Biochemist: The target is a bacterial GatB/YqeY domain-containing protein, and its helical site mixes greasy side chains with charged ones. How does a minibinder cover the former without burying the latter unpaired?

The target sequence is MVDDGSAMSTNLEAQLREQLTAAIKAKDLRTANLIRMINTKIMERRTAKGFTGTVDDALILDVIATYKKSMEKARAEYASAGERGKEQIAEIEFEVAWCSKFLPQGLSEAELREAVVKVVAELPSKDPKMAGRVIGAIKKQFGDRADAQLAKKFAEEELAKG

The starting binder is MPSSREEARAVITFLLKVLEALIESDDPEEIEVIAESAFFFALRKLRPYAGSKLAIRLAEIRRDLKEALKMDREDRVRVIKELKRRLKEILQ

Backbone model:
Amino acid sequence: MVDDGSAMSTNLEAQLREQLTAAIKAKDLRTANLIRMINTKIMERRTAKGFTGTVDDALILDVIATYKKSMEKARAEYASAGERGKEQIAEIEFEVAWCSKFLPQGLSEAELREAVVKVVAELPSKDPKMAGRVIGAIKKQFGDRADAQLAKKFAEEELAKG
Amino acid sequence: MPSSREEARAVITFLLKVLEALIESDDPEEIEVIAESAFFFALRKLRPYAGSKLAIRLAEIRRDLKEALKMDREDRVRVIKELKRRLKEILQ
């Protein structure tokens, strides 16, 4: 027996296939079409010139993240069309939420503030000039999970305490 | 972009062929599945041009087609023929 608890979510391809089958059975066209689009994007990566890797969970997560970002951009464009774009925005918001379920969660405001407080507490002094150093430490530790503008705001606020 | 007009034309031509096929179908559930898949992919293929006059007009045609699925066959076919005419106007 080689299955252990650490391998429970090891194959996103299988998860996508299972969700697609269920969506088709439920006549959930919106979800079925979204998964088909993701599969198309995976196939495009697999067949691209210069691709030498394998399709693994990291590649699939990158496809999902890239698709999410492109949908967020499209949402902004449809917003400029006002009421006429509203139905498309609603569909995009569904797709963004679906994508978000697979991706690492960004830090909440509370989590980010707590991380900033911890970094500031480790400084030799609370000097406002240290804001860049605090921001850099946060970005090093959390990467894109940390909202850069909120991190800056919280760092400045915390350093101002003195 | 050099190919943006050619891509738009290809998308519209594809949708016209889909609408032609849907006129011949008797089954509104089949029509819904085919139409939703076709418009889903067409609108996302135009993603670099989202919010454009073209993308909005296609989204409105999709909405009107969804409403036509609630009609009896005779009225539904009449609406699909009108939607086909609206798509052809975009090509011109």
């Amino acid at each position: 027996m080689v299955d252990d608890g650490s391998a429970m979510s090891t194959n996103l391809e299988a998860q996508l296939r299972e969700q697609l089958t269920a969506a088709i059975k439920a006549k959930d066209l919106r979800t079925a079409n979204l998964i088909r689009m993701i599969n198309t994007k995976i196939m495009e990566r697999r067949t691209a010139k210069g691709f030498t890797g394998t399709v693994d969970d990291a590649l699939i997560l990158d496809v999902i993240a890239t698709y999410k970002k492109s949908m967020e951009k499209a949402r902004a464009e449809y917003a400029s069309a006002g009421e006429r774009g509203k139905e498309q925005i609603a569909e995009i918001e569904f797709e963004v939420a679906w994508c978000s379920k697979f991706l690492p969660q960004g830090l909440s405001e509370a989590e980010l503030r707590e991380a900033v407080v911890k970094v500031v507490a480790e400084l030799p002094s609370k000097d406002p000039k240290m804001a860049g150093r605090v921001i850099g430490a946060i970005k090093k530790q959390f990467g894109d999970r940390a909202d850069a503008q909120l991190a800056k705001k919280f760092a400045e606020e915390e350093l101002a305490k003195g | 972009m050099p190919s943006s007009r050619e891509e738009a034309r290809a998308v519209i031509t594809f949708l016209l062929k889909v609408l032609e096929a849907l006129i011949e179908s008797d089954d509104p559930e089949e029509i819904e599945v085919i139409a939703e898949s076709a418009f889903f992919f067409a609108l996302r293929k135009l993603r670099p041009y989202a919010g454009s006059k073209l993308a909005i007009r296609l989204a409105e045609i999709r909405r009107d087609l969804k409403e036509a699925l609630k009609m009896d066959r005779e009225d539904r076919v009449r609406v699909i023929k009108e939607l086909k005419r609206r798509l052809k106007e975009i090509l011109q």

Structural biologist: Its second and third helices lie across that site, and we can follow edits to the binder against the best design so far, the incumbent. Every structure here is computed, and every verdict on binding is a prediction from a modeled interface score.

Biochemist: Take Phe41→Ile with Ala55→Met. In the second helix, Phe41 rests against the target's Arg36 and Met37; in the third, Ala55 meets its Tyr78.

Structural biologist: That design scores far below the incumbent. Met55 still reaches Tyr78, but Ile41 has no lasting contact. Losing the ring's broad surface is a plausible cause, though the methionine may contribute.

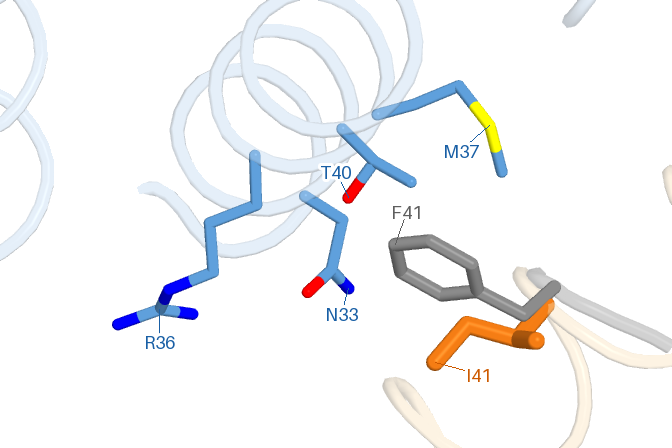
Phe41→Ile near the target's Arg36 and Met37, with the old side chain gray, the new one orange and target residues blue. Each close-up shows one of several predicted models, with close polar atoms joined by dashes; the text follows the consensus of the predictions, so the two can differ.

Biochemist: What about Gly51→Tyr and Glu60→Ala? Gly51 sits in a loop, clear of the target, while Glu60 forms a salt bridge with the target's Arg84.

Structural biologist: By the score, it is far inferior. Neither new residue engages the target, and the binder shifts, losing contacts with the target's Leu29 and Glu95. The missing bridge could matter, as could replacing a flexible loop glycine.

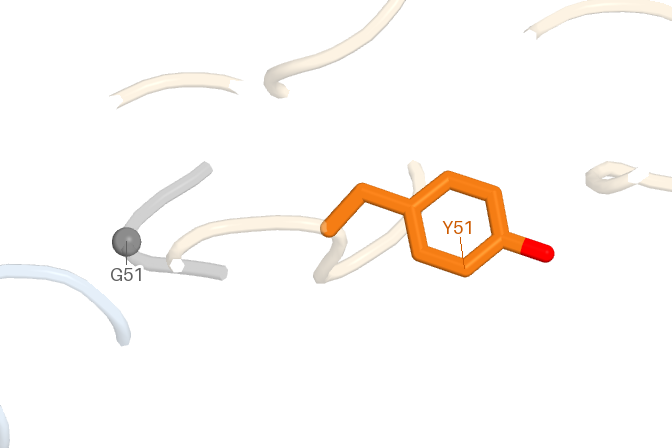
Gly51→Tyr, with the old binder laid onto the new pose and no target residue near enough to draw.

Biochemist: And Ser52→Leu with Ile56→Leu, in the third helix? Ser52 has no regular partner; Ile56 lies against the target's Tyr78, Ala81 and Arg84.

Structural biologist: This scores above the incumbent and replaces it, so both leucines carry forward. Leu56 keeps those neighbors, and Leu52 adds contact with the target's Glu77 and Tyr78. Extra nonpolar coverage probably helps, as may leucine's fondness for helices.

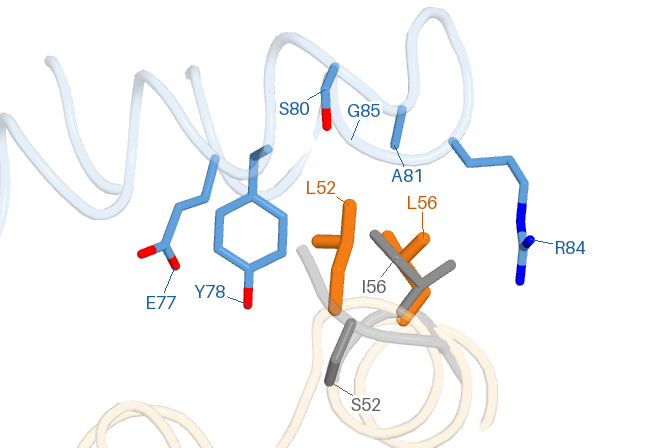
Ser52→Leu and Ile56→Leu beside the target's Glu77, Tyr78, Ala81 and Arg84.

Biochemist: Consider Ser37→Gln and Arg47→Ile. Ser37 grazes the target's Asn33. Arg47 touches its Ala74 and pairs with Glu77, close to the like-charged Lys73.

Structural biologist: The score is about level, so the incumbent stays. Gln37 settles against Asn33 and Ile47 against the target's Tyr78. That packing may offset the lost salt bridge and a lost hydrogen bond from binder Arg44 to target Tyr67.

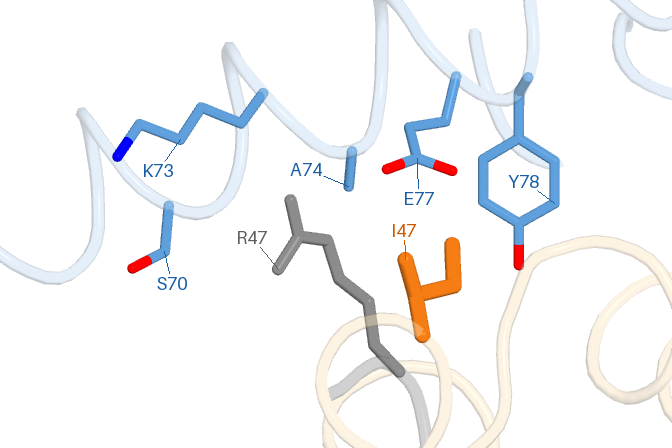
Arg47→Ile near the target's Lys73, Ala74, Glu77 and Tyr78.

Biochemist: How do Phe40→Ser and Leu56→Asp fare? Phe40 nestles among the target's Asn33, Leu34, Met37 and Glu95, and Leu56 covers its Tyr78, Ala81 and Arg84.

Structural biologist: They score far below the incumbent, and the binder cannot be placed reliably. Both helices give up a hydrophobic side chain, which likely leaves too little to seat them.

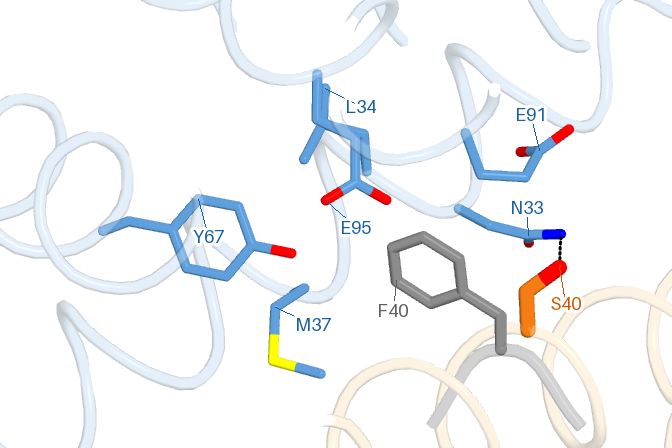
Phe40→Ser among the target's Asn33, Leu34, Met37 and Glu95.

Biochemist: Suppose Glu32→Asp and Glu60→Asp shorten two acids, which touch the target's Leu29 and bridge to its Arg84, respectively.

Structural biologist: The design scores roughly even and is not adopted. Asp32 only brushes Leu29, while Asp60 keeps the bridge. Some contacts elsewhere drop out, including salt bridges to the target's Glu77 and Glu87, suggesting those are dispensable.

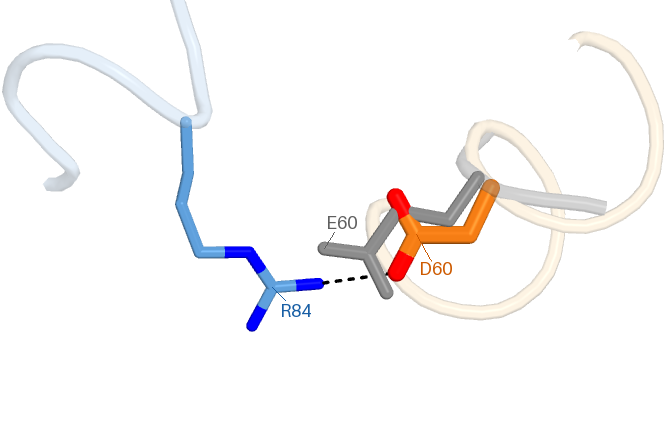
Glu60→Asp beside the target's Arg84.

Biochemist: What of Phe41→Tyr with Leu56→Asp? That alters the ring on the target's Arg36 and Met37, and the leucine by its Tyr78, Ala81 and Arg84.

Structural biologist: It is far inferior by the score, with no trustworthy pose. Asp56 is the recurring suspect, since a carboxylate is costly to bury, but the tyrosine is not cleared.

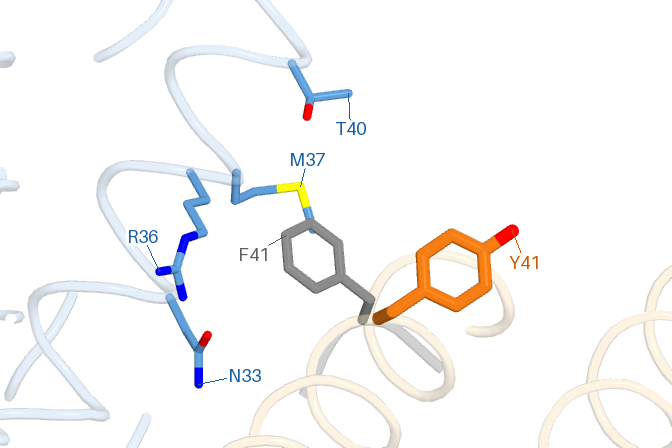
Phe41→Tyr, laid onto the earlier pose, near the target's Arg36 and Met37.

Biochemist: Then Glu29→Tyr and Leu52→Lys? Binder Glu29 pairs with Lys27 in a target loop, and Leu52 touches the target's Glu77 and Tyr78.

Structural biologist: Here the score falls far below the incumbent's, and the binder's placement is uncertain. Removing a salt bridge or putting a charge against Tyr78 could each be responsible.

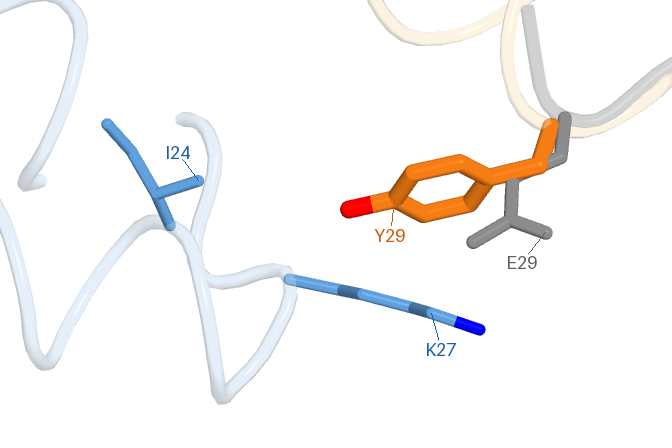
Glu29→Tyr, laid onto the earlier pose, near the target's Ile24 and Lys27.

Biochemist: Phe40→Thr and Phe41→Pro replace the neighboring rings that flank the target's Met37. What happens?

Structural biologist: The design scores far lower, and no dependable pose emerges. Much aromatic surface disappears, and proline, lacking a backbone NH, probably disturbs the helix too.

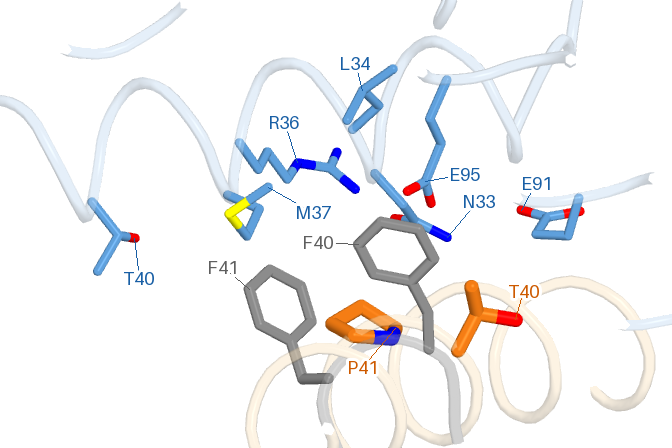
Phe40→Thr and Phe41→Pro near the target's Asn33, Leu34, Arg36 and Met37.

Biochemist: How about Arg47→Trp and Leu52→Tyr? Arg47 meets the target's Ala74 and Glu77, and Leu52 its Glu77 and Tyr78.

Structural biologist: By the score, that pair is far inferior. Neither ring finds a stable partner, and binder Ala55 loses the target's Tyr78. The rings may be too bulky for this end of the interface.

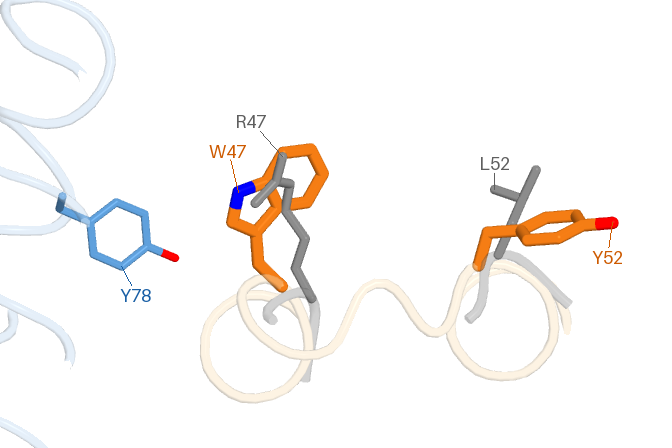
Arg47→Trp and Leu52→Tyr near the target's Tyr78, with the old binder laid onto the new pose.

Biochemist: Take Phe40→Tyr with Lys53→Glu. Phe40 contacts the target's Asn33, Leu34, Met37 and Glu95; Lys53, in the third helix, has no consistent contact.

Structural biologist: Superior by the score, this becomes the incumbent, with both edits kept. Tyr40 gives up Leu34 but retains the others, reaches the target's Glu91, and hydrogen-bonds to its Tyr67 and Glu95. Glu53 forms a salt bridge with the target's Arg84. Both seem to suit their polar surroundings, and the credit cannot be divided.

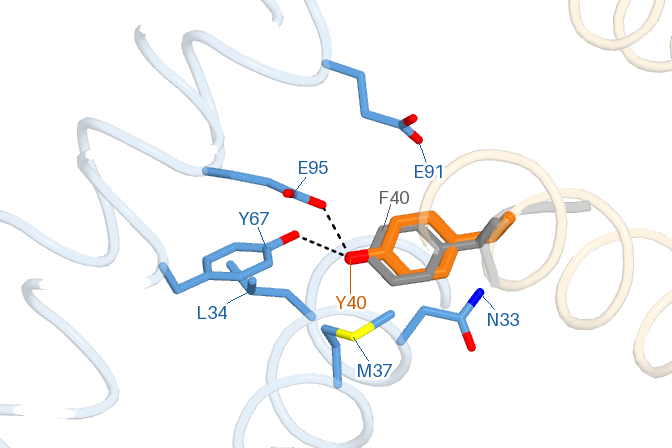
Phe40→Tyr among the target's Asn33, Met37, Tyr67, Glu91 and Glu95.

Biochemist: And Leu56→Arg with Glu60→Asp? Leu56 lies on the target's Tyr78, Ala81 and Arg84, and Glu60 pairs with that arginine.

Structural biologist: It scores far below the incumbent. Asp60 keeps its bridge, but Arg56 loses the packing and sets a positive charge beside Arg84, while binder Glu53's bridge disappears. Since Asp60 was tolerated earlier, Arg56 is the likelier cause.

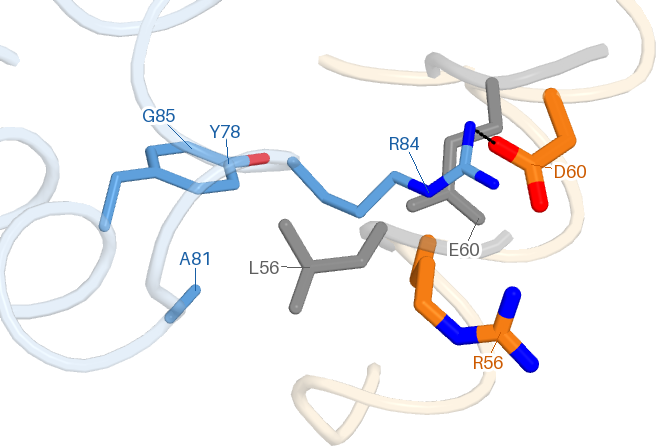
Leu56→Arg and Glu60→Asp near the target's Tyr78, Ala81 and Arg84.

Biochemist: What about Glu29→Asp and Ser37→Arg? In this incumbent, Glu29 just skims the target's Lys27, and Ser37 hydrogen-bonds to its Asn33.

Structural biologist: The result is inferior by the score, and the binder docks differently. Asp29 makes no lasting contact; Arg37 reaches the target's Met71, Tyr78 and Ile92 and pairs with its Glu95. Those gains apparently do not repay leaving the earlier arrangement.

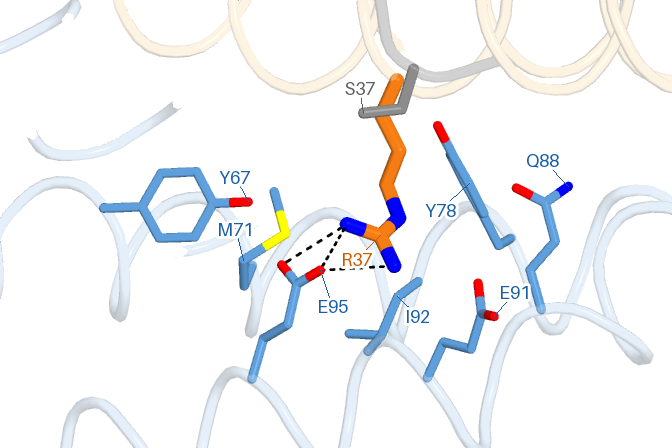
Ser37→Arg near the target's Met71, Tyr78, Ile92 and Glu95, with the old binder laid onto the new pose.

Biochemist: Suppose Ser37→Arg, replacing that partner of the target's Asn33, comes with Leu43→Ile. Leu43 lightly touches the target's Tyr78 and Gln88.

Structural biologist: That scores below the incumbent too. The pose changes again, Arg37 finds the same partners, and Ile43 is out of contact. The repetition suggests the long, charged arginine drives the rearrangement.

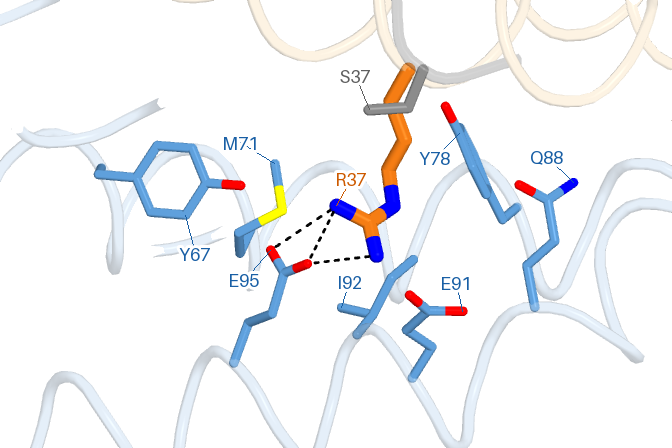
Ser37→Arg near the target's Met71, Tyr78, Ile92 and Glu95, with the old binder superposed on the new pose.

Biochemist: Consider Arg47→Trp with Glu60→Arg. The old residues form salt bridges with the target's Glu77 and Arg84, respectively, and Arg47 also touches its Ala74.

Structural biologist: The pair scores far below, without a credible pose. Arg60 would presumably repel Arg84, and tryptophan may again be too large, considering that isoleucine was tolerated there.

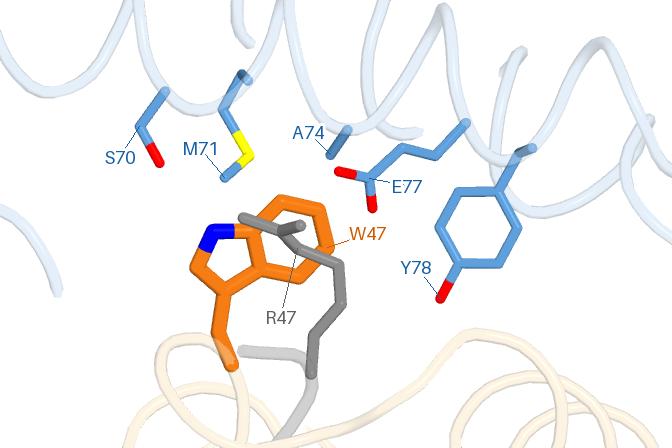
Arg47→Trp, laid onto the earlier pose, near the target's Ala74, Glu77 and Tyr78.

Biochemist: And Leu43→Ile with Arg62→Gln? Leu43 grazes the target's Tyr78 and Gln88, while Arg62 pairs with its Glu91.

Structural biologist: The score hardly moves, and the incumbent remains. Ile43 keeps those faint contacts, and Gln62 merely brushes Gln88. The bridge from position 62 appears expendable, perhaps because binder Arg44 also pairs with Glu91.

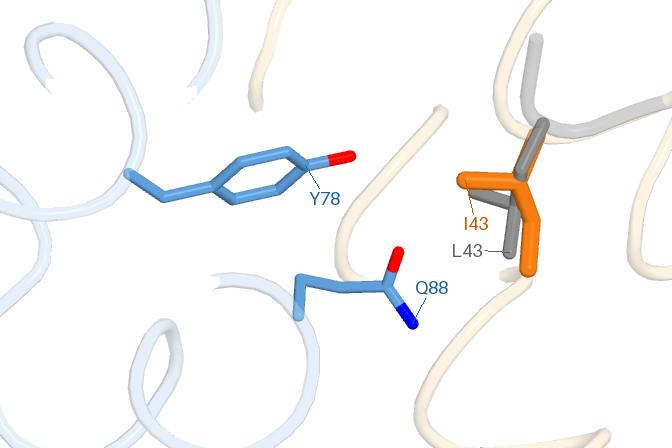
Leu43→Ile beside the target's Tyr78 and Gln88.

Biochemist: How about Phe41→Tyr and Arg44→Phe? Phe41 touches the target's Asn33, Arg36 and Met37. Arg44 lies along its Met37 and Met71, hydrogen-bonds to Tyr67, and bridges to Glu91 and Glu95.

Structural biologist: By the score, it is inferior. Tyr41 loses contact, and Phe44 touches the target's Met71 and Glu95 but cannot supply arginine's polar bonds. A new bridge from binder Lys45 to target Glu44 seems insufficient compensation.

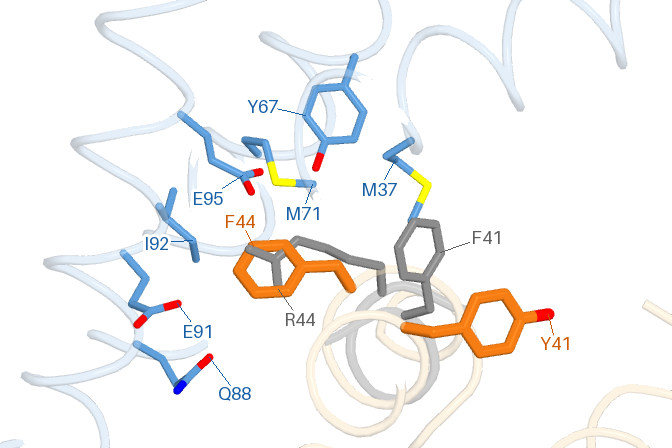
Phe41→Tyr and Arg44→Phe, with the target's Met37, Tyr67, Met71, Glu91 and Glu95.

Biochemist: What of Leu43→Ile with Glu53→Leu? Leu43 skims the target's Tyr78 and Gln88, and Glu53 pairs with its Arg84.

Structural biologist: It scores about the same and is not kept. Ile43 touches as lightly as before, Leu53 only grazes Arg84, and binder Arg44 gains a hydrogen bond to Gln88. The Glu53 bridge looks optional, hinting that Tyr40 mattered more in the earlier gain.

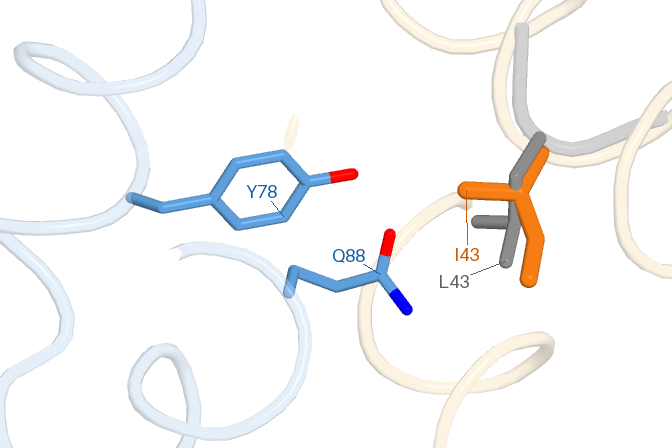
Leu43→Ile next to the target's Tyr78 and Gln88.

Biochemist: Which design comes out best overall?

Structural biologist: The one carrying Phe40→Tyr, Ser52→Leu, Lys53→Glu and Ile56→Leu. It scores far above the start, with a confidently predicted interface.

Its sequence is MPSSREEARAVITFLLKVLEALIESDDPEEIEVIAESAFYFALRKLRPYAGLELALRLAEIRRDLKEALKMDREDRVRVIKELKRRLKEILQ

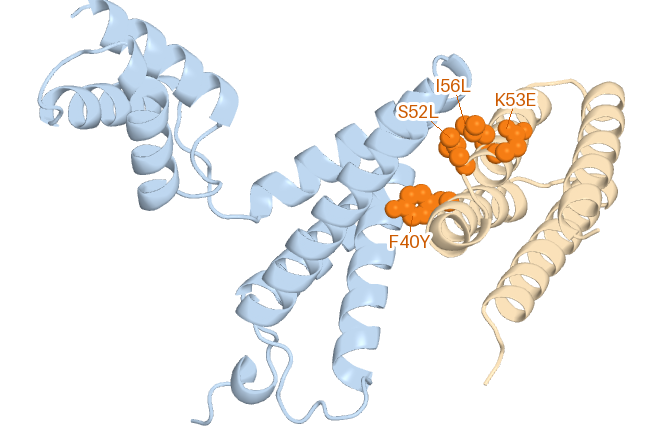
The whole final complex, target pale blue and binder pale orange, with side chains that differ from the start as orange spheres.

Biochemist: So what does this target want from a binder?

Structural biologist: Edits came in pairs, so single-position lessons are inferences. On the second helix, the predictions favor Tyr40 and Phe41 around the target's Met37, with Tyr40 and Arg44 satisfying its Tyr67 and nearby glutamates. On the third, they favor leucines at 52 and 56 against the target's Tyr78, and an acid at 60 facing its Arg84. Binder positions 32, 43, 53 and 62 appear more forgiving.

They disfavor losing either aromatic ring, placing either charge at 56, or removing or reversing the charge at 60. Arginine at 37, tryptophan at 47, lysine or tyrosine at 52, and tyrosine at 41 also look best avoided. The preferred pattern is snug nonpolar packing, with polar groups placed where the target offers a partner.